Designing a minibinder against YokU

The surface this binder covers, on a YokU family protein from Bacillales, runs from cysteine-bearing loops with an exposed tryptophan, across strands rich in aromatic residues, to a polar helix. The binder is a helical protein of 81 residues.

Target sequence: MKCMWCDAEPIRESVKDCYWVAPDGKTAVQILEAPALDCPNCGQYVTESMSQRIEEALYLNDFFALGSKFRYEELINAPRINKFSNKG

Starting binder: NEVELEEALEELREFAEELREKRKKGEISRKGMLAMLKSAHKKLRKKYPGVPLSFITDILDMMRLNYPAFANPEAFRLAFQ

Modelled complex:
Amino acid sequence: MKCMWCDAEPIRESVKDCYWVAPDGKTAVQILEAPALDCPNCGQYVTESMSQRIEEALYLNDFFALGSKFRYEELINAPRINKFSNKG
Amino acid sequence: NEVELEEALEELREFAEELREKRKKGEISRKGMLAMLKSAHKKLRKKYPGVPLSFITDILDMMRLNYPAFANPEAFRLAFQ
Repeated sequence: MKCMWCDAEPIRESVKDCYWVAPDGKTAVQILEAPALDCPNCGQYVTESMSQRIEEALYLNDFFALGSKFRYEELINAPRINKFSNKG
Repeated sequence: NEVELEEALEELREFAEELREKRKKGEISRKGMLAMLKSAHKKLRKKYPGVPLSFITDILDMMRLNYPAFANPEAFRLAFQ
């Protein structure tokens, strides 16, 4: 697997704290310990596949009770709200 | 060093503004934004060798992760601070 920034290999699995704008487009949340890759040249970054998984969880999971600062694990394990959305 | 860091931060802020303007005009796709970010990463690491590359990566990665927020500068500004 190559680094998305510099194409170096090998890269290692790691975690990274990151900021995301919530799906409402108005509020920011901080996601702690998000799965990341660690490039010896560039440092840490979240992969495109992991960013998609986080984006999906922010959209599908009910993280209201978690507030604006929470761990990745808390977001992923939060209950889904999609079935209630089908009523609309 | 600290002077190079401040200069790199200012250039990164200018770059973020450029991306925001293109996003508002509908002139950039997600794929096009990624290409611009990779180009900026390459340029900045050469221009500011005294700045840790991981710092440049962090900021550009945040811009990549928050592409939709570029249409709403208030939300983006709060996320950075």

All structures and effects described here come from computation, and none from experiment. Every mutation is in the binder, and each design is made from and compared with the current lead, initially the starting binder.

Design 1. Problem: What does p.Leu37Ile + p.Thr57Val + p.Leu65Phe do, across helices 2 and 3? Solution: Predicted affinity is lower, and the starting binder stays. Leu37 and Thr57 originally rest against target Trp5, and Leu65 against target Trp20 and Val46. The variant cannot be placed reliably, so its contacts are unknown and no single mutation can be blamed.

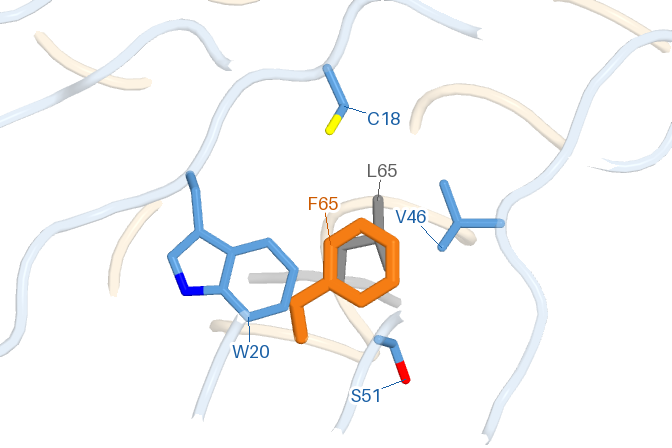
The p.Leu65Phe site with target Cys18, Trp20, Val46 and Ser51, showing the old side chain in gray, the new one in orange and target residues in blue. Only one of the repeated predictions is pictured each time, with dashes for its possible hydrogen bonds; the text goes by what most predictions agree on, which may be fewer bonds.

Design 2. Problem: How does p.Ala69Val + p.Pro73Glu, in a loop and helix 4, fare? Solution: The pair is predicted to be helpful and becomes the current lead. Val69 meets target Val21 as alanine does, while position 73 has no lasting contact either way. Binder Lys38, Leu65 and Leu78 gain packing against target Met4, Cys18 and Ala28 respectively, though binder Asn66 leaves target Trp20. The benefit may therefore be indirect.

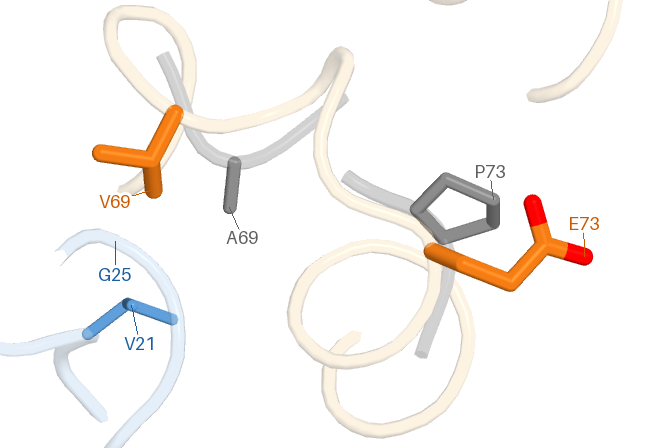
The p.Ala69Val + p.Pro73Glu sites with target Val21 and Gly25.

Design 3. Problem: What follows from p.His41Phe + p.Pro68Glu, in helix 2 and a loop? Solution: Predicted affinity is lower, so neither is kept. Phe41 extends histidine's contact with target Trp5 to Cys6 and Cys42. However, Pro68 lies against target Glu55, and glutamate brings a like charge there. Repulsion, or the loss of proline's rigidity, may outweigh the added packing.

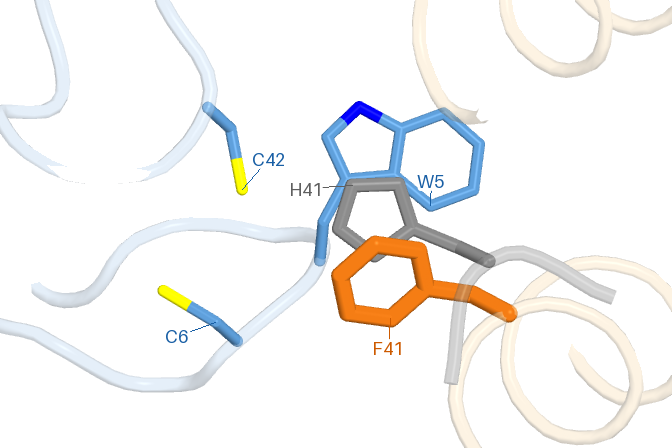
The p.His41Phe site with target Trp5, Cys6 and Cys42.

Design 4. Problem: And p.His41Phe + p.Thr57Val + p.Leu65Asn, in helices 2 and 3? Solution: Predicted affinity is higher, and all three enter the current lead. Phe41 again covers target Trp5, Cys6 and Cys42. Val57 keeps threonine's packing but gives up its hydrogen bond to the target Cys42 backbone. Asn65 stays on target Trp20, trading Cys18 and Val46 for a hydrogen bond to Ser51. Nonpolar groups at the tryptophan loop and a polar one near the helix plausibly suit their surroundings, though the credit cannot be divided.

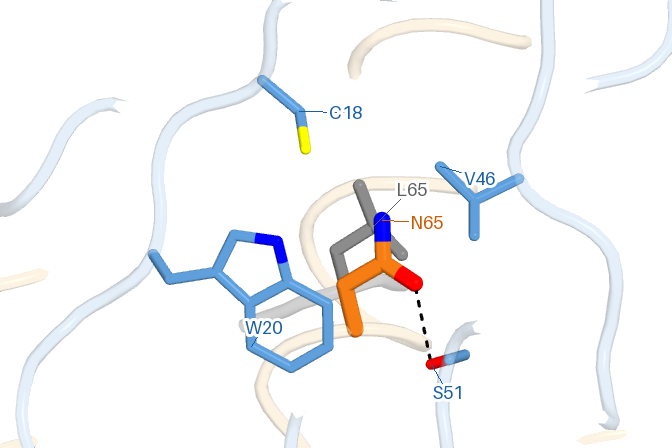
The p.Leu65Asn site with target Cys18, Trp20, Val46 and Ser51.

Design 5. Problem: What is the effect of p.Lys38Glu + p.Leu53Met + p.Arg64Met, in the same helices? Solution: The set is predicted to be very harmful and is dropped. In the current lead, Lys38 lies on target Met4 and Trp5, Leu53 lies on target Asn41 and Cys42, and Arg64 pairs with target Glu48 and bonds to the Val46 backbone. Methionine cannot supply arginine's polar interactions, a possible cause, but no trustworthy pose emerges.

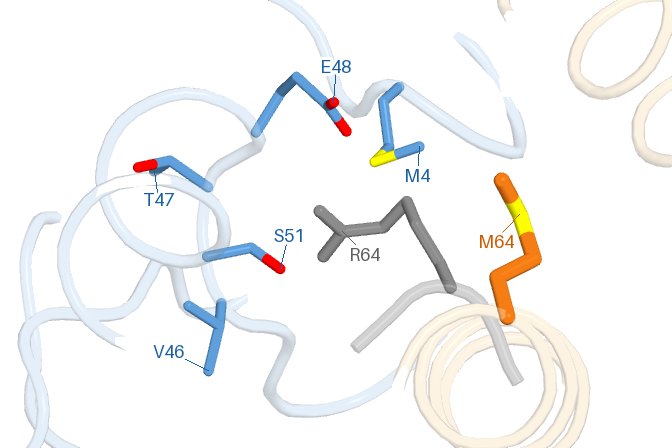
The p.Arg64Met variant, overlaid on the earlier pose, with target Met4, Val46, Glu48 and Ser51.

Design 6. Problem: What comes of p.Ser54Lys + p.Asn72Ser + p.Glu74Ala, in helix 3, a loop and helix 4? Solution: Predicted affinity is much higher, making this the current lead. The mutated sites explain little: Lys54, like serine, only grazes the region around target Cys42, and neither Ser72 nor Ala74 holds a contact. Elsewhere, binder Arg30 gains a salt bridge to target Glu48 and a hydrogen bond to Ser51, and binder Leu34 meets target Glu48, while binder Asp61 and Asn65 shed some contacts. Added positive charge may suit this acidic target.

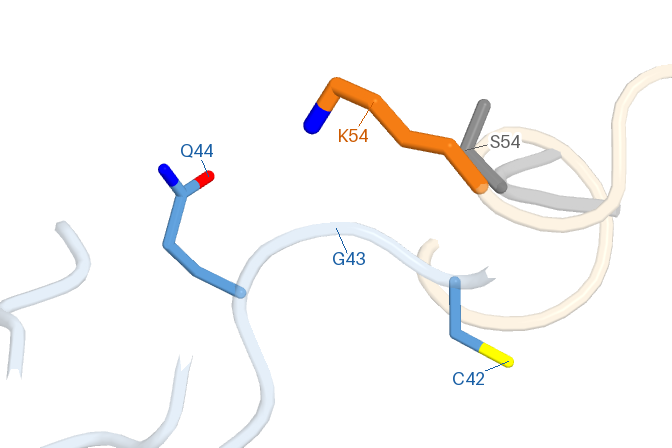
The p.Ser54Lys site with target Cys42, Gly43 and Gln44.

Design 7. Problem: How does p.Pro68Arg + p.Leu78Val, in a loop and helix 4, compare? Solution: Predicted affinity is much lower, and the current lead stands. Proline now only brushes target Val21, whereas Arg68 forms a salt bridge with target Glu55 and rests on Tyr59. Position 78 moves from target Tyr19 to Val21 and Ala28, and binder Asn65 loses its hydrogen bonds to the target Tyr19 and Val21 backbone. Those strand contacts may matter more than the new ion pair.

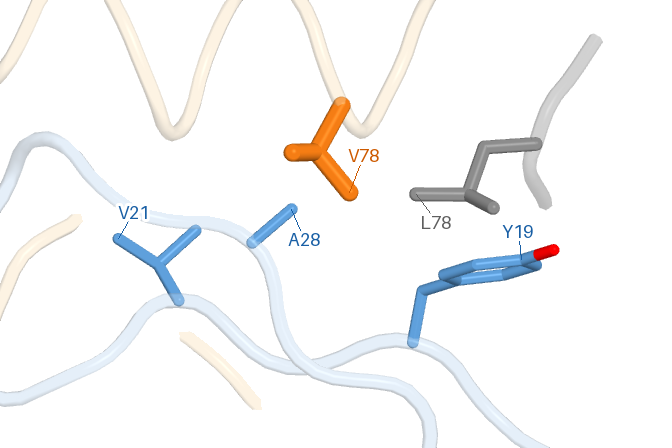
The p.Leu78Val site, with the old binder overlaid on the new pose, beside target Tyr19, Val21 and Ala28.

Design 8. Problem: What happens with p.Leu53Ala + p.Val69Ala + p.Leu78Val, three smaller side chains? Solution: They are predicted to be harmful together and are discarded. Ala53 keeps target Cys42 but no longer reaches Asn41. Ala69 touches target Val21, which Val69 has ceased to do. Val78 exchanges target Tyr19 for Val21 and Lys26 through Ala28, and binder Arg30, Leu34 and Arg64 lose contacts with the target helix. The new packing apparently fails to compensate.

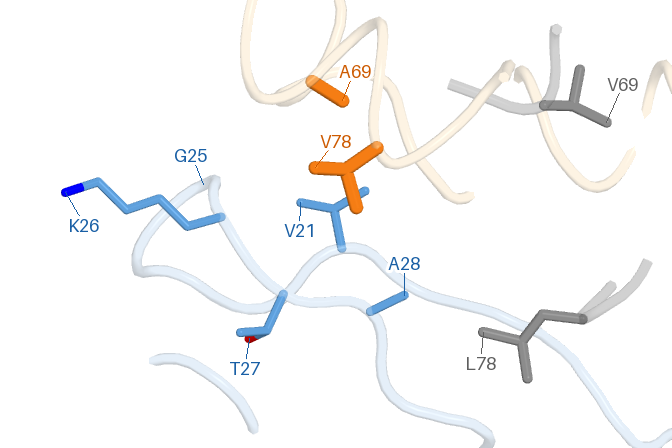
The p.Leu78Val + p.Val69Ala sites, with the old binder overlaid on the new pose, beside target Val21, Lys26, Thr27 and Ala28.

Design 9. Problem: What about p.Asn1Ser + p.Pro68Arg, at the N-terminus and in a loop? Solution: Predicted affinity is far lower, so both are left behind. Position 1 is out of contact before and after, which points to Arg68. It again pairs with target Glu55, and binder Asn65 again loses its backbone bonds to the target strand. Since either charge at position 68 accompanies a predicted loss, proline's hold on the loop shape may be what counts.

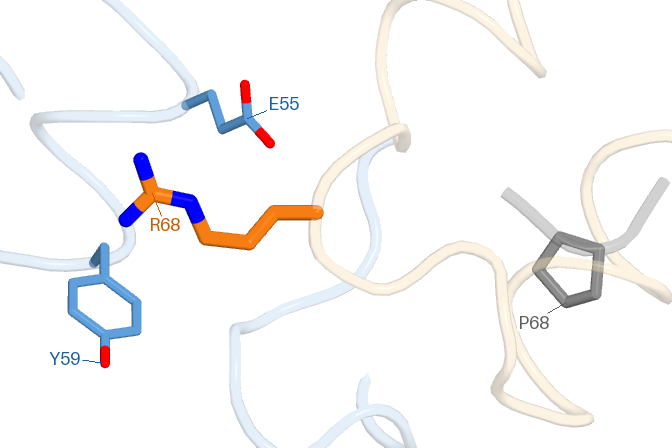
The p.Pro68Arg site, with the old binder overlaid on the new pose, beside target Glu55 and Tyr59.

Design 10. Problem: How does p.Arg64Lys + p.Leu78Met + p.Gln81Phe, from helix 3 to the C-terminus, perform? Solution: It is predicted to be strongly harmful and is not kept. Lys64 retains the bond to the target Val46 backbone and touches Met4, but loses Glu48 and Ser51. Met78 packs against target Tyr19 without leucine's backbone hydrogen bond, and position 81 stays unengaged. Positive charge alone seems a poor substitute for arginine's longer, forked side chain.

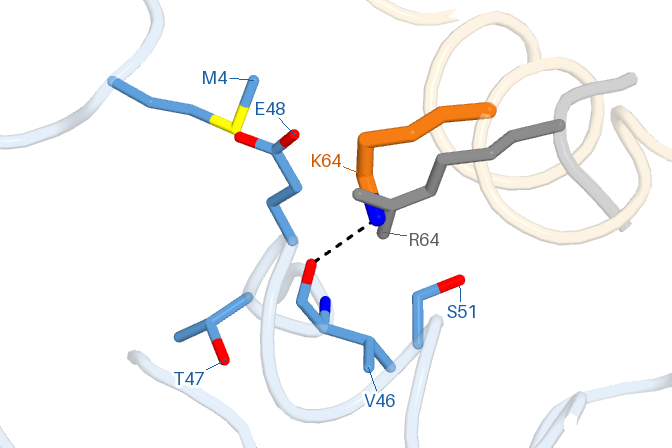
The p.Arg64Lys site with target Met4, Val46, Glu48 and Ser51.

Design 11. Problem: What does p.Leu37Ser + p.Lys38Glu + p.Arg45Gln do to helix 2? Solution: Predicted affinity is much lower, leaving the current lead in place. Leu37 and Lys38 both flank target Trp5, while Arg45 only skims target Cys6 and Asn41. Shorter, polar replacements probably cover the indole ring poorly, though the variant's placement is too uncertain to show this.

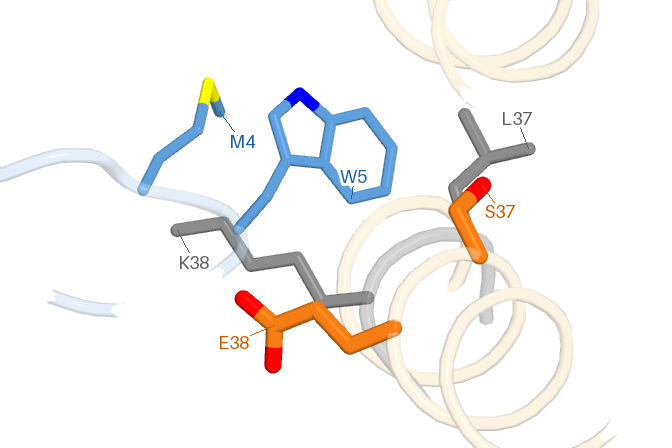
The p.Lys38Glu + p.Leu37Ser sites with target Met4 and Trp5.

Design 12. Problem: And p.Arg64Thr + p.Asn66Ile, in helix 3 and the following loop? Solution: The pair is predicted to be very harmful and is set aside. No dependable pose results. Threonine is uncharged and probably too short to span target Val46 and Glu48 as Arg64 does. Asn66 has only a faint contact with target Val21, but its replacement could disturb the loop.

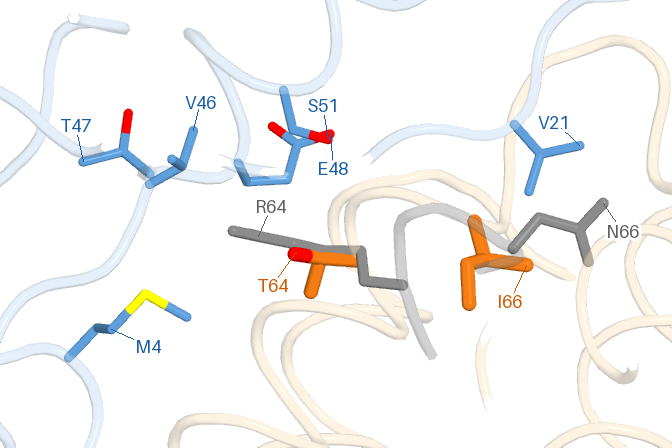
The p.Arg64Thr + p.Asn66Ile sites with target Val21, Val46, Glu48 and Ser51.

Design 13. Problem: What results from p.Val57Met + p.Arg64Tyr, both in helix 3? Solution: Predicted affinity is far lower, and the current lead holds. Met57 keeps target Trp5 and Cys42. Tyr64 meets target Met4 and hydrogen-bonds to Glu48, but the salt bridge and the Val46 backbone bond disappear. The binder shifts, and its Phe41 leaves target Cys6, suggesting that these bulky replacements fit poorly.

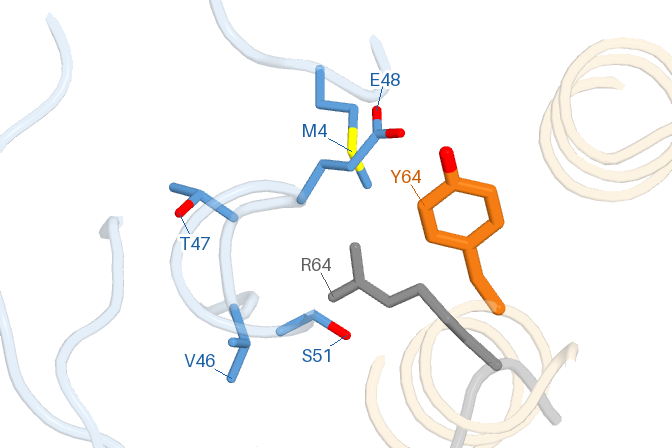
The p.Arg64Tyr site with target Met4, Val46, Glu48 and Ser51.

Design 14. Problem: How does p.Leu37Ile + p.Phe41His, in helix 2, turn out? Solution: It is predicted to be markedly harmful and is not carried forward. Both positions still touch target Trp5, but His41 lacks phenylalanine's reach to target Cys6 and Cys42, and binder Lys38 loses the tryptophan. This supports a larger nonpolar ring at position 41, although isoleucine may share the blame.

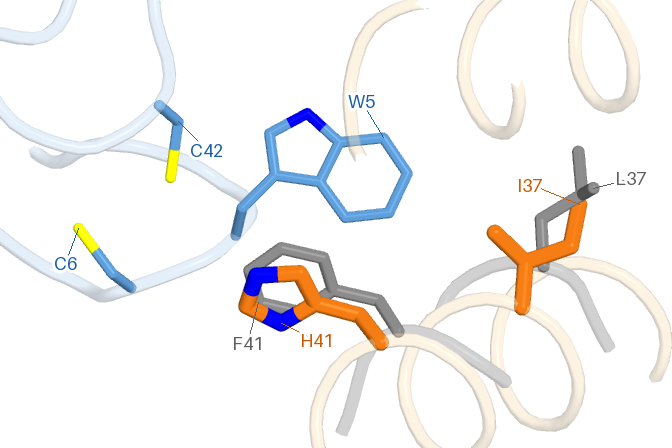
The p.Phe41His + p.Leu37Ile sites with target Trp5, Cys6 and Cys42.

Design 15. Problem: What is the effect of p.Arg30Trp + p.Arg64Tyr + p.Gln81Asn, in helices 2 and 3 and the tail? Solution: Predicted affinity is much lower, so the current lead remains. Arg30 pairs with target Glu48 and Glu55, Arg64 also pairs with target Glu48, and Gln81 has no stable partner. Neutral aromatic rings cannot form these salt bridges, which may be why no reliable pose is found.

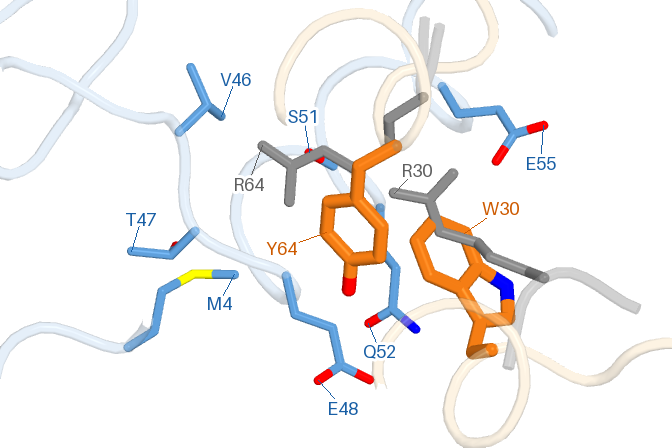
The p.Arg64Tyr + p.Arg30Trp sites with target Glu48, Ser51, Gln52 and Glu55.

Design 16. Problem: What follows from p.Arg45Leu + p.Tyr67Phe + p.Leu78Ala, in helix 2, a loop and helix 4? Solution: These are predicted to be very harmful and are dropped. In the current lead, Tyr67 lies against target Tyr19, Trp20 and Ala28, Leu78 shares target Tyr19, and Arg45 is peripheral. Removing a hydroxyl and trimming leucine could loosen this cluster, but without a credible pose the cause stays open.

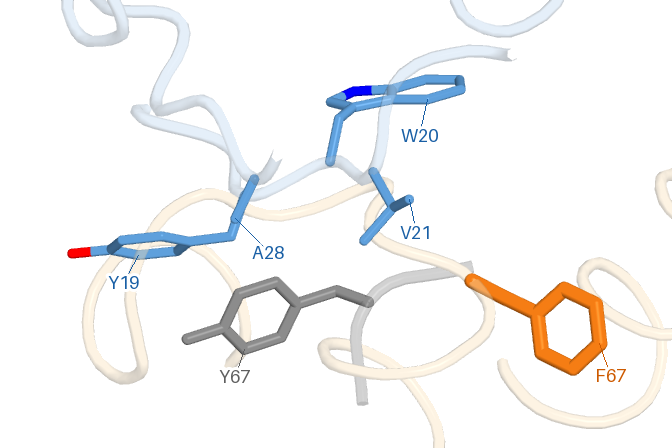
The p.Tyr67Phe variant, overlaid on the earlier pose, with target Tyr19, Trp20, Val21 and Ala28.

Design 17. Problem: How does p.Arg45Gly + p.Asp61Tyr + p.Leu78Gly, across three helices, fare? Solution: Predicted affinity is far lower, and none is kept. Tyr61 trades aspartate's salt bridge with target Lys16 for contacts with Val46 and Ser51. Neither glycine engages the target, and both may weaken their helices. The binder shifts, and its Arg64 loses the bond to target Val46, perhaps crowded by the new ring.

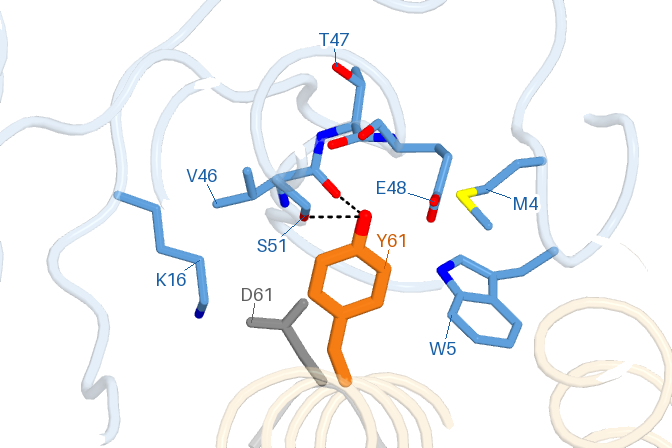
The p.Asp61Tyr site with target Lys16, Val46, Glu48 and Ser51.

Design 18. Problem: What does p.Lys43Glu + p.Pro68Arg, in helix 2 and a loop, achieve? Solution: It is predicted to be strongly harmful and is discarded. Position 43 stays clear of the target. Arg68 pairs with target Glu55 and makes a backbone bond to Val21, but the pose moves, and binder Arg30 loses target Ser51, Gln52 and Glu55. The new salt bridge seems merely to displace an existing one, while the loop again goes without proline.

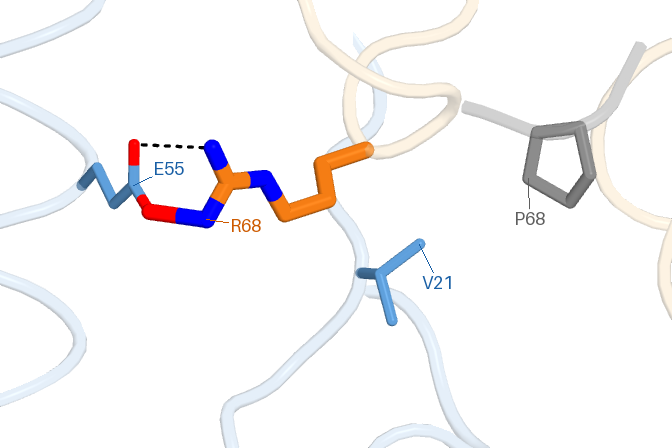
The p.Pro68Arg site, with the old binder overlaid on the new pose, beside target Val21 and Glu55.

The best overall is design 6, with a confidently modelled interface and much higher predicted affinity than the starting binder. It carries p.His41Phe + p.Ser54Lys + p.Thr57Val + p.Leu65Asn + p.Ala69Val + p.Asn72Ser + p.Pro73Glu + p.Glu74Ala.

Final binder: NEVELEEALEELREFAEELREKRKKGEISRKGMLAMLKSAFKKLRKKYPGVPLKFIVDILDMMRNNYPVFASEAAFRLAFQ

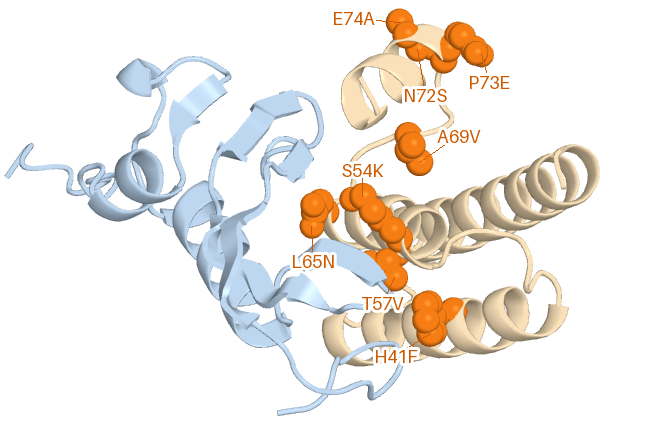
The final complex, with the target in pale blue, the binder in pale orange and side chains that differ from the start as orange spheres.

What does this target want from a binder? Because mutations come in groups, the preferences at single positions are inferences. Around target Trp5 and Cys42, the predictions favor nonpolar cover from binder Leu37, Phe41, Leu53, Val57 and Leu60, helped by the long chain of Lys38. Facing the acidic target helix, they favor arginine at binder positions 30 and 64, while binder Asp58 and Asp61 supply negative charge for target Lys16. Along the target strand from Tyr19 to Val21, they favor binder Asn65 for hydrogen bonding and Tyr67 and Leu78 for packing.

The predictions count against replacing binder Arg64, even with lysine, against shortening Leu78 or thinning the cover on target Trp5, and against either charge in place of binder Pro68. They favor preserving the contacts across all these regions over adding a new one at their expense.